# Reading a nanobody interface on an HPt domain

The target is an HPt domain-containing protein from Thioalkalivibrio sulfidiphilus, possibly just one domain of it: MSQGDEPLVSELAAEDELFHPAIECFIQGLPQIRESLRRAMDSRAWHEVAELIHRLKGAGGGVGYPQVTELAQHIEALLRAGHHDRAHDLLTQMDRLLDRILAGAHLSLSSARTG

The starting binder is a nanobody (VHH): DVQLVESGGGLVNPGGSLRLSCAASGRTFRNRAMGWFRQAPGKEREFVVAIIWDPIIIDAVSLEGRFTISRDNAKNTVYLQINSLRPEDTAVYYCASRRQREGLIAEDPESYDYWGQGTLVTVSS

Predicted complex (target, then binder):
């Protein structure tokens, strides 16, 4: 089983249905965030990248994706230090992480849909 | 109880390569971030590279990408590939294991709760 491509389920999805609306809102916004990140990276608009990453950092842990928050923290540090090529490497990993979250969305939200 | 055990250290020439292994257990490996640190004589322990949320890798900027981590989940093992060895890479290399939890810092030794005994790498002339 490949660990790099496995769907990623929110750590909060099974804990309490009260988290499900926030998890759903986060997941529903991911396709646009991914597109915006890709466009900003392609145009080397690092200020816009930093804003998008800051939003992900603030949201991830609260919806049960601590992976997003920790990776975003490292990307922010590299961007602040001007290490744009190294930030690009981590941004590629962020996009893969967000893709895994989308792939796991139905599992993260299944209880909310029945409740 | 269950430990981390590094191996593969030794004497190498400058410009050479070396692969270190860290044998872990389910308790120190599964669902854990795994990292490598090193301590040169007379210096503080410094961060080398980690897998923080598989497959997310964070490495030390100062090491210029010469250090690569990989993991083999079937063997509960992580590896450190060291390329283009320099005399300043001489150090004891430590494997460490950390919980996967928000707020822990990949580069901070205090974030890691399991440590191996270390394996010595010596880069000579």
């Amino acid at each position: 089983m490949s660990q790099g491509d496995e769907p990623l389920v929110s750590e909060l999805a099974a804990e309490d249905e009260l988290f499900h609306p926030a998890i759903e809102c986060f997941i529903q916004g991911l396709p646009q965030i991914r597109e915006s990140l890709r466009r900003a990276m392609d145009s080397r608009a690092w200020h816009e990248v930093a804003e998008l990453i800051h939003r992900l950092k603030g949201a991830g842990g609260g919806v049960g994706y601590p992976q997003v928050t920790e990776l975003a923290q490292h990307i922010e540090a590299l961007l602040r230090a001007g290490h744009h090529d190294r930030a690009h490497d981590l941004l590629t990993q962020m996009d893969r992480l967000l893709d895994r979250i989308l792939a796991g969305a139905h599992l993260s939200l299944s209880s909310a849909r029945t409740g | 109880d269950v430990q981390l055990v590094e191996s593969g250290g030794g004497l190498v020439n400058p410009g050479g390569s070396l692969r270190l292994s860290c044998a872990a257990s389910g308790r120190t490996f599964r669902n854990r971030a795994m990292g490598w640190f090193r301590q040169a004589p007379g210096k503080e322990r410094e961060f080398v590279v980690a897998i923080i949320w598989d497959p997310i890798i964070i490495d030390a900027v100062s090491l210029e990408g010469r250090f690569t981590i990989s993991r083999d989940n079937a063997k509960n093992t992580v590896y450190l590939q060291i390329n283009s060895l320099r005399p300043e890479d001489t150090a004891v290399y430590y494997c460490a294991s950390r919980r996967q939890r928000e707020g822990l810092i990949a580069e901070d030794p205090e974030s890691y709760d399991y440590w191996g005994q270390g394996t010595l790498v010596t880069v000579s002339s």

The site is mostly helical. It spans target residues P66 to L78 and R86 to R100, with loop residues such as G4 and H83 also taking part. The binder approaches mainly through its CDR2 and CDR3 loops. Numbering runs sequentially along each chain and follows no antibody scheme.

All structures and binding outcomes here come from computer prediction, not from measurement. Each variant is compared with the parent, the best design at that point.

## The helical face around target L71 and H74

Problem: What does I56M, in the binder's CDR2, do to the starting design?

Solution: Predicted affinity falls sharply. I56 rests against target L71, whereas the methionine variant cannot be placed reliably on the target. Both side chains are hydrophobic, so the compact, branched shape of isoleucine may be what matters.

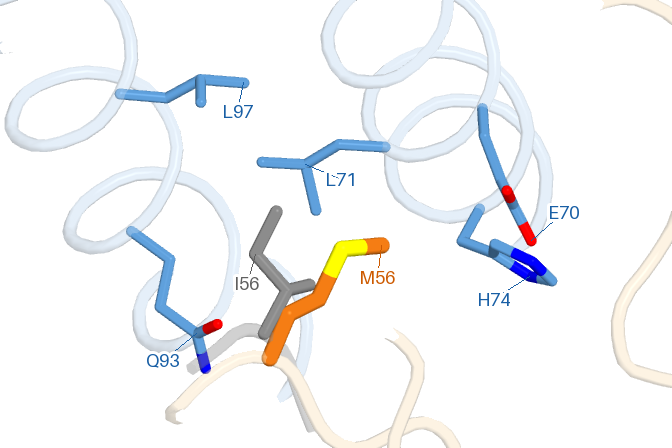
I56M near target L71, H74 and Q93, with the old side chain gray, the new one orange and target residues blue. Here and below, any dashes link polar atoms that lie close in one sampled model; the text counts only contacts that most of the models share.

Problem: How does E107L, in CDR3, compare?

Solution: The modelled interaction gets stronger, and this variant becomes the parent. Binder E107 hydrogen-bonds to target H74, while leucine lies against that histidine instead. The hydrogen bond appears dispensable, and removing a negative charge near target E70 may help.

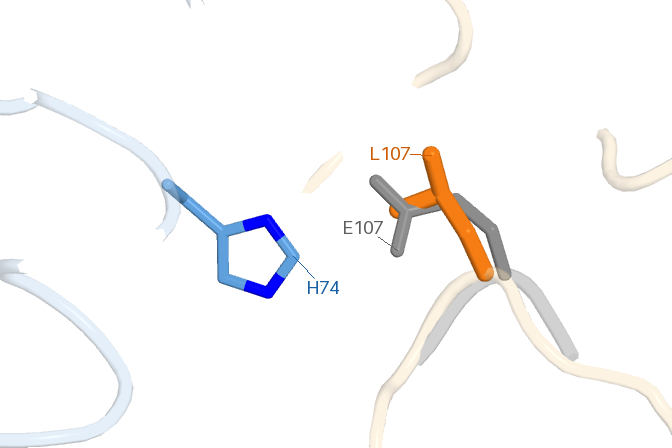
E107L beside target H74.

Problem: What follows from R98Y, also in CDR3?

Solution: A large predicted loss. Binder R98 forms a salt bridge with target E70, and with tyrosine no dependable binding mode emerges. Tyrosine can donate a hydrogen bond, but it lacks the positive charge that probably anchors the loop here.

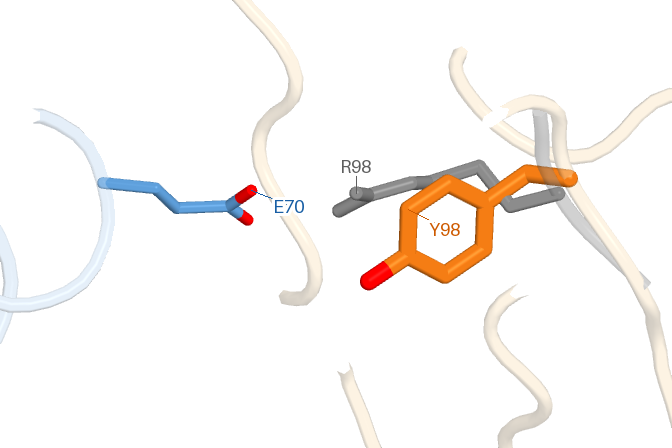
R98Y near target E70, with the variant laid onto the earlier design's pose.

Problem: How does the binder respond to I56H?

Solution: It underperforms badly in silico. The isoleucine's contact with target L71 gives way to an uncertain placement of the whole binder. A flat, polar ring is a poor match for leucine, and the methionine result suggests that shape counts as well.

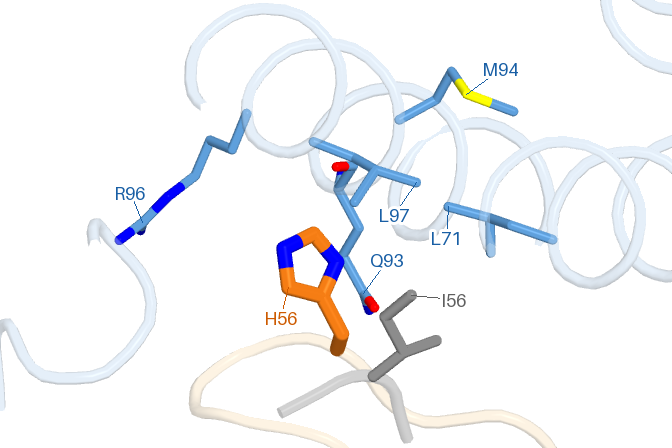
I56H among target L71, Q93 and L97.

## CDR2 and the edges of the site

Problem: What is the effect of D59Q in CDR2?

Solution: The modelled interaction gets weaker. Binder D59 pairs with target R86 in a salt bridge, while glutamine makes no lasting contact with the target. A neutral polar group seems unable to stand in for the carboxylate.

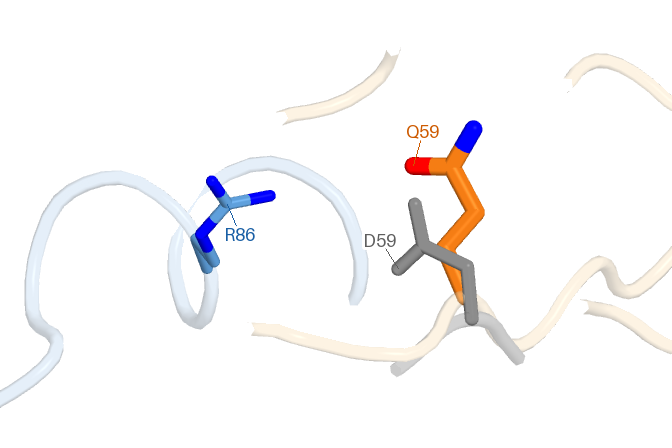
D59Q beside target R86.

Problem: How does W53F, in the same loop, fare?

Solution: It is predicted to be harmful. Binder W53 lies against target P66, Q67 and E70 and hydrogen-bonds to E70. Phenylalanine, which has no ring NH, keeps only the Q67 contact. Nearby, binder I56 comes to touch target Q93, while binder I57 loses its backbone hydrogen bond to that residue, suggesting that the loop shifts.

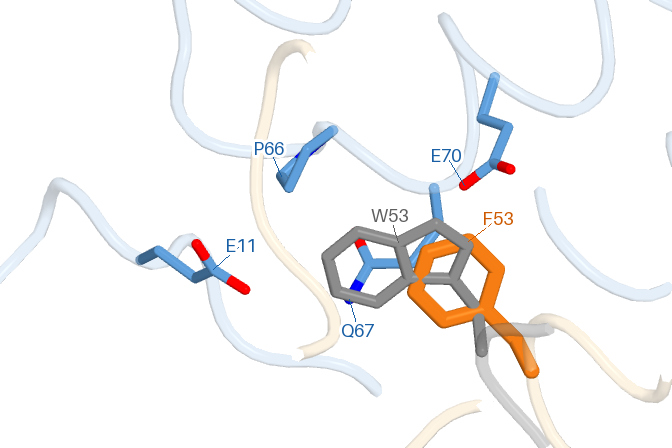
W53F near target P66, Q67 and E70.

Problem: What happens with P55D in CDR2?

Solution: The substitution is predicted to be harmless but brings no gain, so the parent stays. Binder P55 sits against target G4, and aspartate only grazes target G4, Q93 and R100. No salt bridge to R100 appears. Neither the proline ring nor its contact seems essential.

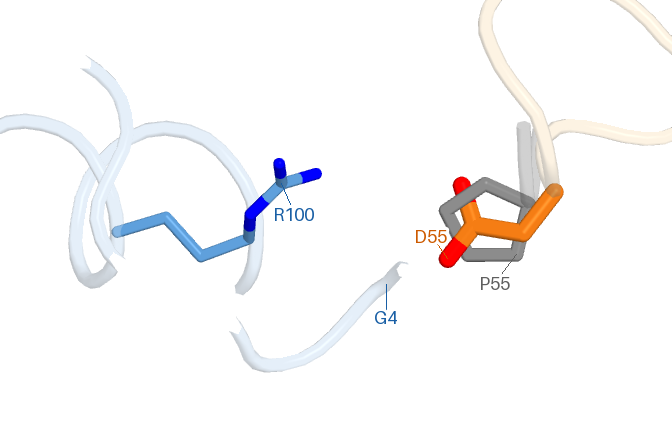
P55D near target G4 and R100.

Problem: What does the binder substitution D59F do?

Solution: Predicted affinity drops steeply. The salt bridge to target R86 disappears, and phenylalanine hardly reaches that residue. Aromatic rings can stack against arginine, but this one makes little use of the chance. Together with D59Q, it points to a need for negative charge.

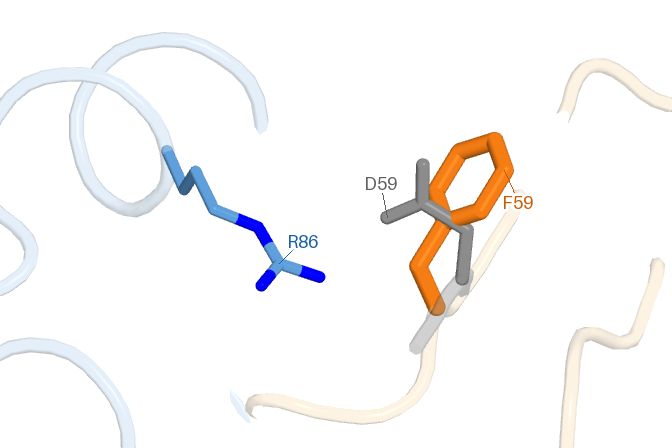
D59F beside target R86.

## The neighbourhood of target E70

Problem: How does R98H, in CDR3, compare with the parent?

Solution: The modelled interaction gets much weaker. The parent has its salt bridge to target E70, but the variant has no trustworthy docked position. Histidine is shorter than arginine and mostly uncharged at neutral pH, so it probably supplies neither the reach nor the charge.

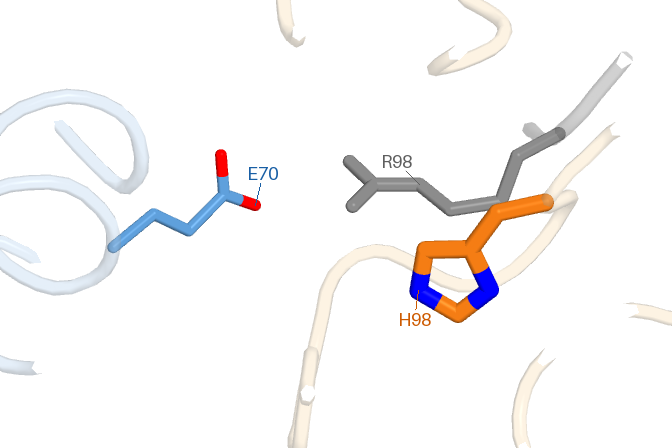
R98H near target E70.

Problem: What comes of A106K in CDR3?

Solution: It is predicted to be very harmful. Binder A106 only brushes target E70 and H74, yet with lysine the binder's placement becomes unreliable. A positive charge near E70 looks attractive on paper, but there may be no room for the long side chain that carries it.

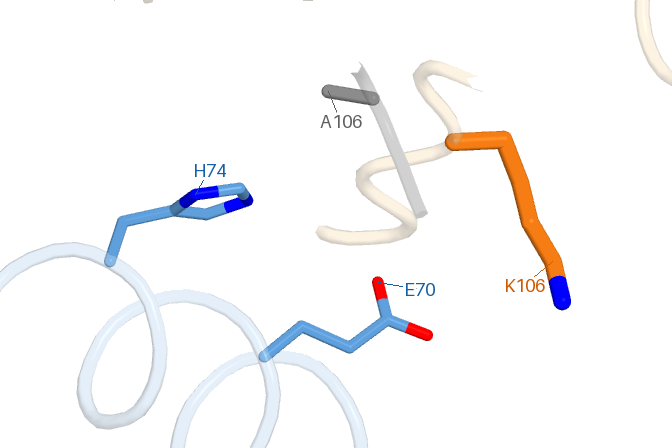
A106K near target E70 and H74.

Problem: What does W53V do in CDR2?

Solution: Predicted affinity stays about level, and the parent is kept. Of the tryptophan's partners, target P66, Q67 and E70, valine touches only Q67. As with phenylalanine, binder I56 meets target Q93 and binder I57 loses its backbone bond there.

This time, however, binder I52 also gains contact with target L71, and the backbone of binder D54 hydrogen-bonds to target R100. These additions may offset the losses, which would explain why valine does better than the more similar-looking phenylalanine.

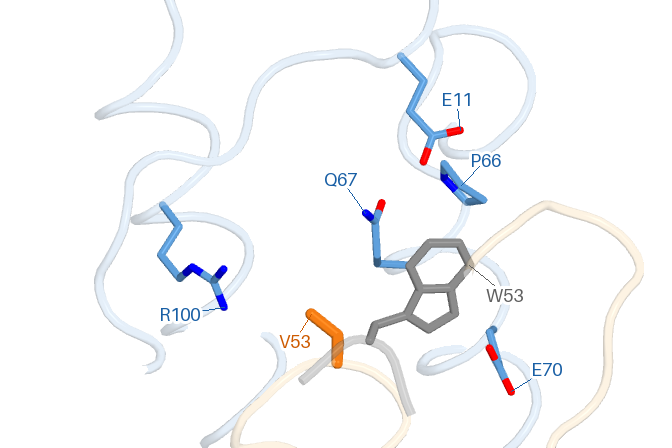
W53V near target P66, Q67, E70 and R100.

Problem: How does the binder take A106F?

Solution: The predicted loss is large. Alanine sits lightly by target E70 and H74, and phenylalanine leaves the arrangement of the complex in doubt. Since a charged and an aromatic replacement fare alike, bulk is the likeliest shared cause.

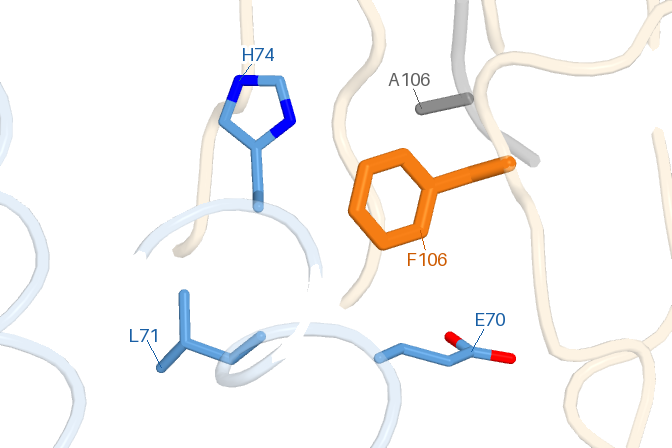
A106F among target E70, L71 and H74.

Problem: What is the result of L107S in CDR3?

Solution: The variant outperforms in silico and becomes the parent. Leucine lies against target H74, while serine scarcely touches it, so the contacts alone do not explain the gain. Across glutamate, leucine and serine, one consistent reading is that this position benefits first from shedding charge and then from shedding bulk.

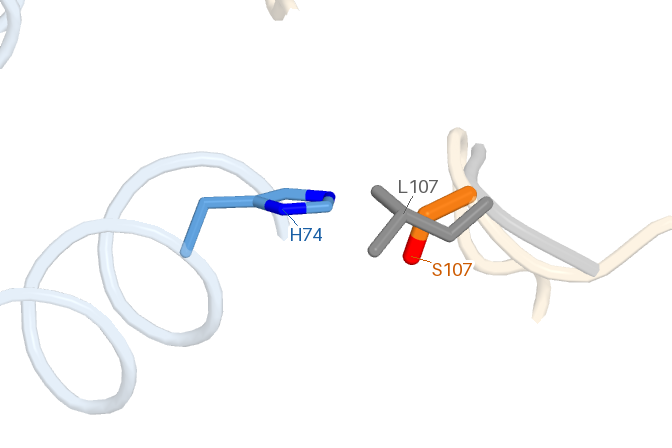
L107S beside target H74.

## The stretch from target P66 to E70

Problem: What does W53F do now that the parent carries S107?

Solution: Predicted affinity falls a long way. Phenylalanine touches target Q67 and L97 but gives up the tryptophan's contacts with target P66 and E70, including the hydrogen bond. Again binder I56 meets target Q93 as binder I57 loses its backbone bond. A new hydrogen bond from the backbone of binder D59 to target R86 apparently does not compensate.

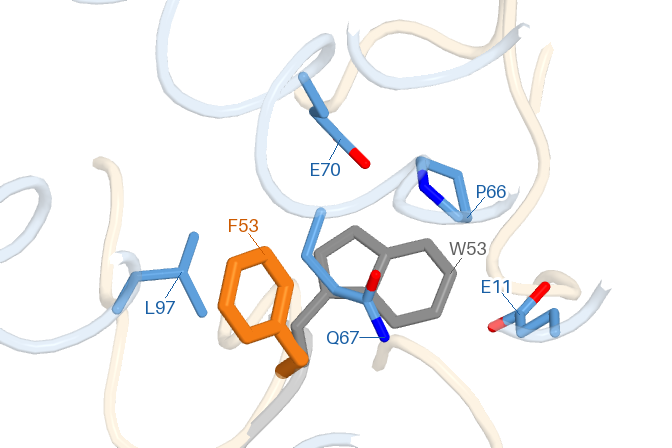
W53F near target P66, Q67, E70 and L97.

Problem: How does W53S fare on the same parent?

Solution: It underperforms by a wide margin in silico. Serine hydrogen-bonds to target R100 and binder I56 gains contact with target L97, but the tryptophan's hold on target P66, Q67 and E70 is gone. Small size alone cannot be assumed to cause this, since valine was tolerated, though on the previous parent. Losing nonpolar surface may contribute.

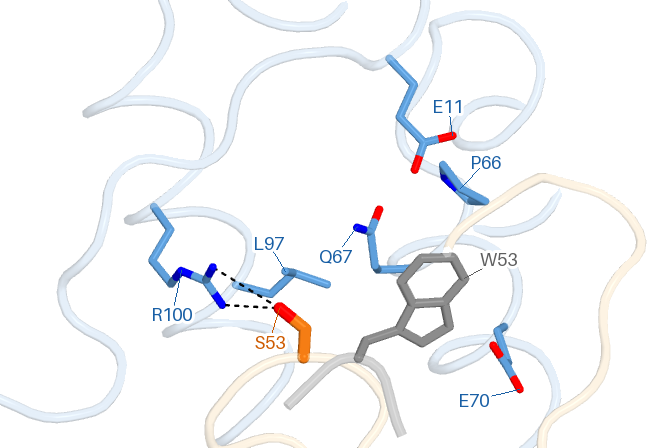
W53S near target P66, Q67, E70 and R100.

Problem: What follows from R98N in CDR3?

Solution: Another large predicted loss. Short, neutral asparagine cannot reproduce the salt bridge to target E70, and the binder finds no convincing position. Tyrosine, histidine and asparagine differ in shape, but all lack arginine's dependable positive charge, which is the simplest explanation for their shared outcome.

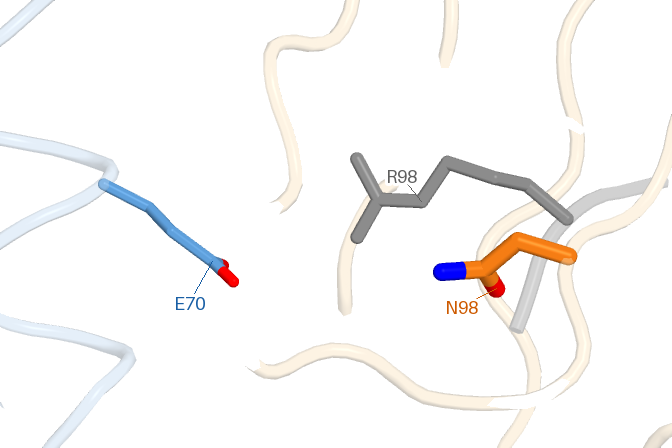
R98N near target E70.

Problem: What is the effect of E102H in CDR3?

Solution: The modelled interaction weakens. In the parent, binder E102 only skims target G61, P66 and T69, while histidine settles against T69. The contacts offer no clear reason for the decline, a reminder that closer contact need not mean higher predicted affinity.

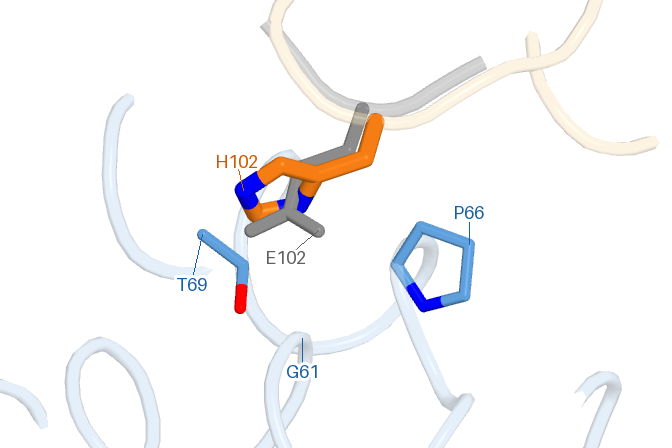
E102H near target G61, P66 and T69.

Problem: What does I52T do in CDR2?

Solution: It is predicted to be strongly harmful. Binder I52 rests against target E70, and the threonine variant cannot be docked with any assurance. Threonine keeps the branching but is smaller and more polar. The isoleucine may cover the nonpolar stem of the glutamate or support its own loop.

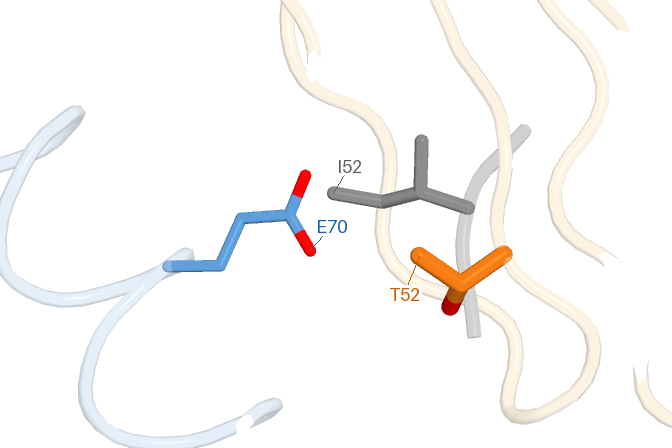
I52T beside target E70.

## The whole interface

The best design overall differs from the start only by E107S, reached through leucine: DVQLVESGGGLVNPGGSLRLSCAASGRTFRNRAMGWFRQAPGKEREFVVAIIWDPIIIDAVSLEGRFTISRDNAKNTVYLQINSLRPEDTAVYYCASRRQREGLIASDPESYDYWGQGTLVTVSS

It far outperforms the starting design in silico, although its predicted interface is only moderately confident.

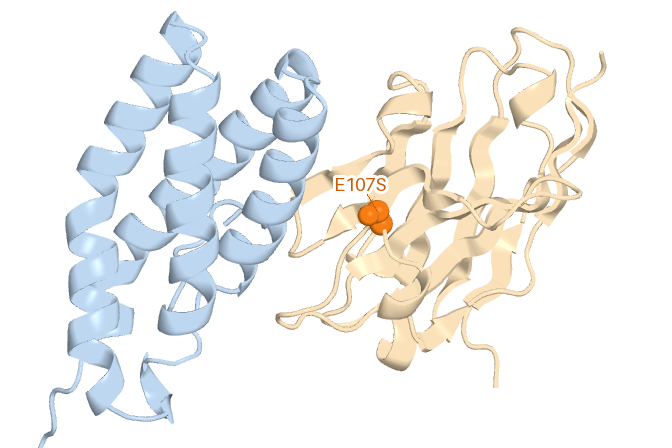
The final complex, with the target pale blue, the binder pale orange and the changed side chain shown as orange spheres.

The predictions favor a binder organized around target E70. In the final model, binder R98 forms a salt bridge with it, I52 lies against it, and both W53 and the backbone of A106 hydrogen-bond to it. That argues for a long, positive side chain at 98, a branched hydrophobic one at 52 and a small one at 106. Tryptophan is the best-supported choice at 53, where it also covers target P66 and Q67. Valine matched it on one parent, while phenylalanine and serine bring predicted losses.

Elsewhere, the predictions favor isoleucine at binder position 56 against target L71, an acidic residue at 59 opposite target R86, and a small, neutral residue at 107 near target H74. Binder position 55 accepts proline or aspartate, and glutamate is preferred to histidine at 102. The final model also has binder I57 bonding through its backbone to target Q93, I58 against target H74 and L90, and framework V61 against target H83 and R86, though none of these binder residues was varied.

The changes to avoid, on these predictions, are breaking either salt bridge, trading the isoleucines at 52 and 56 for more polar or more flexible side chains, and adding bulk at 106.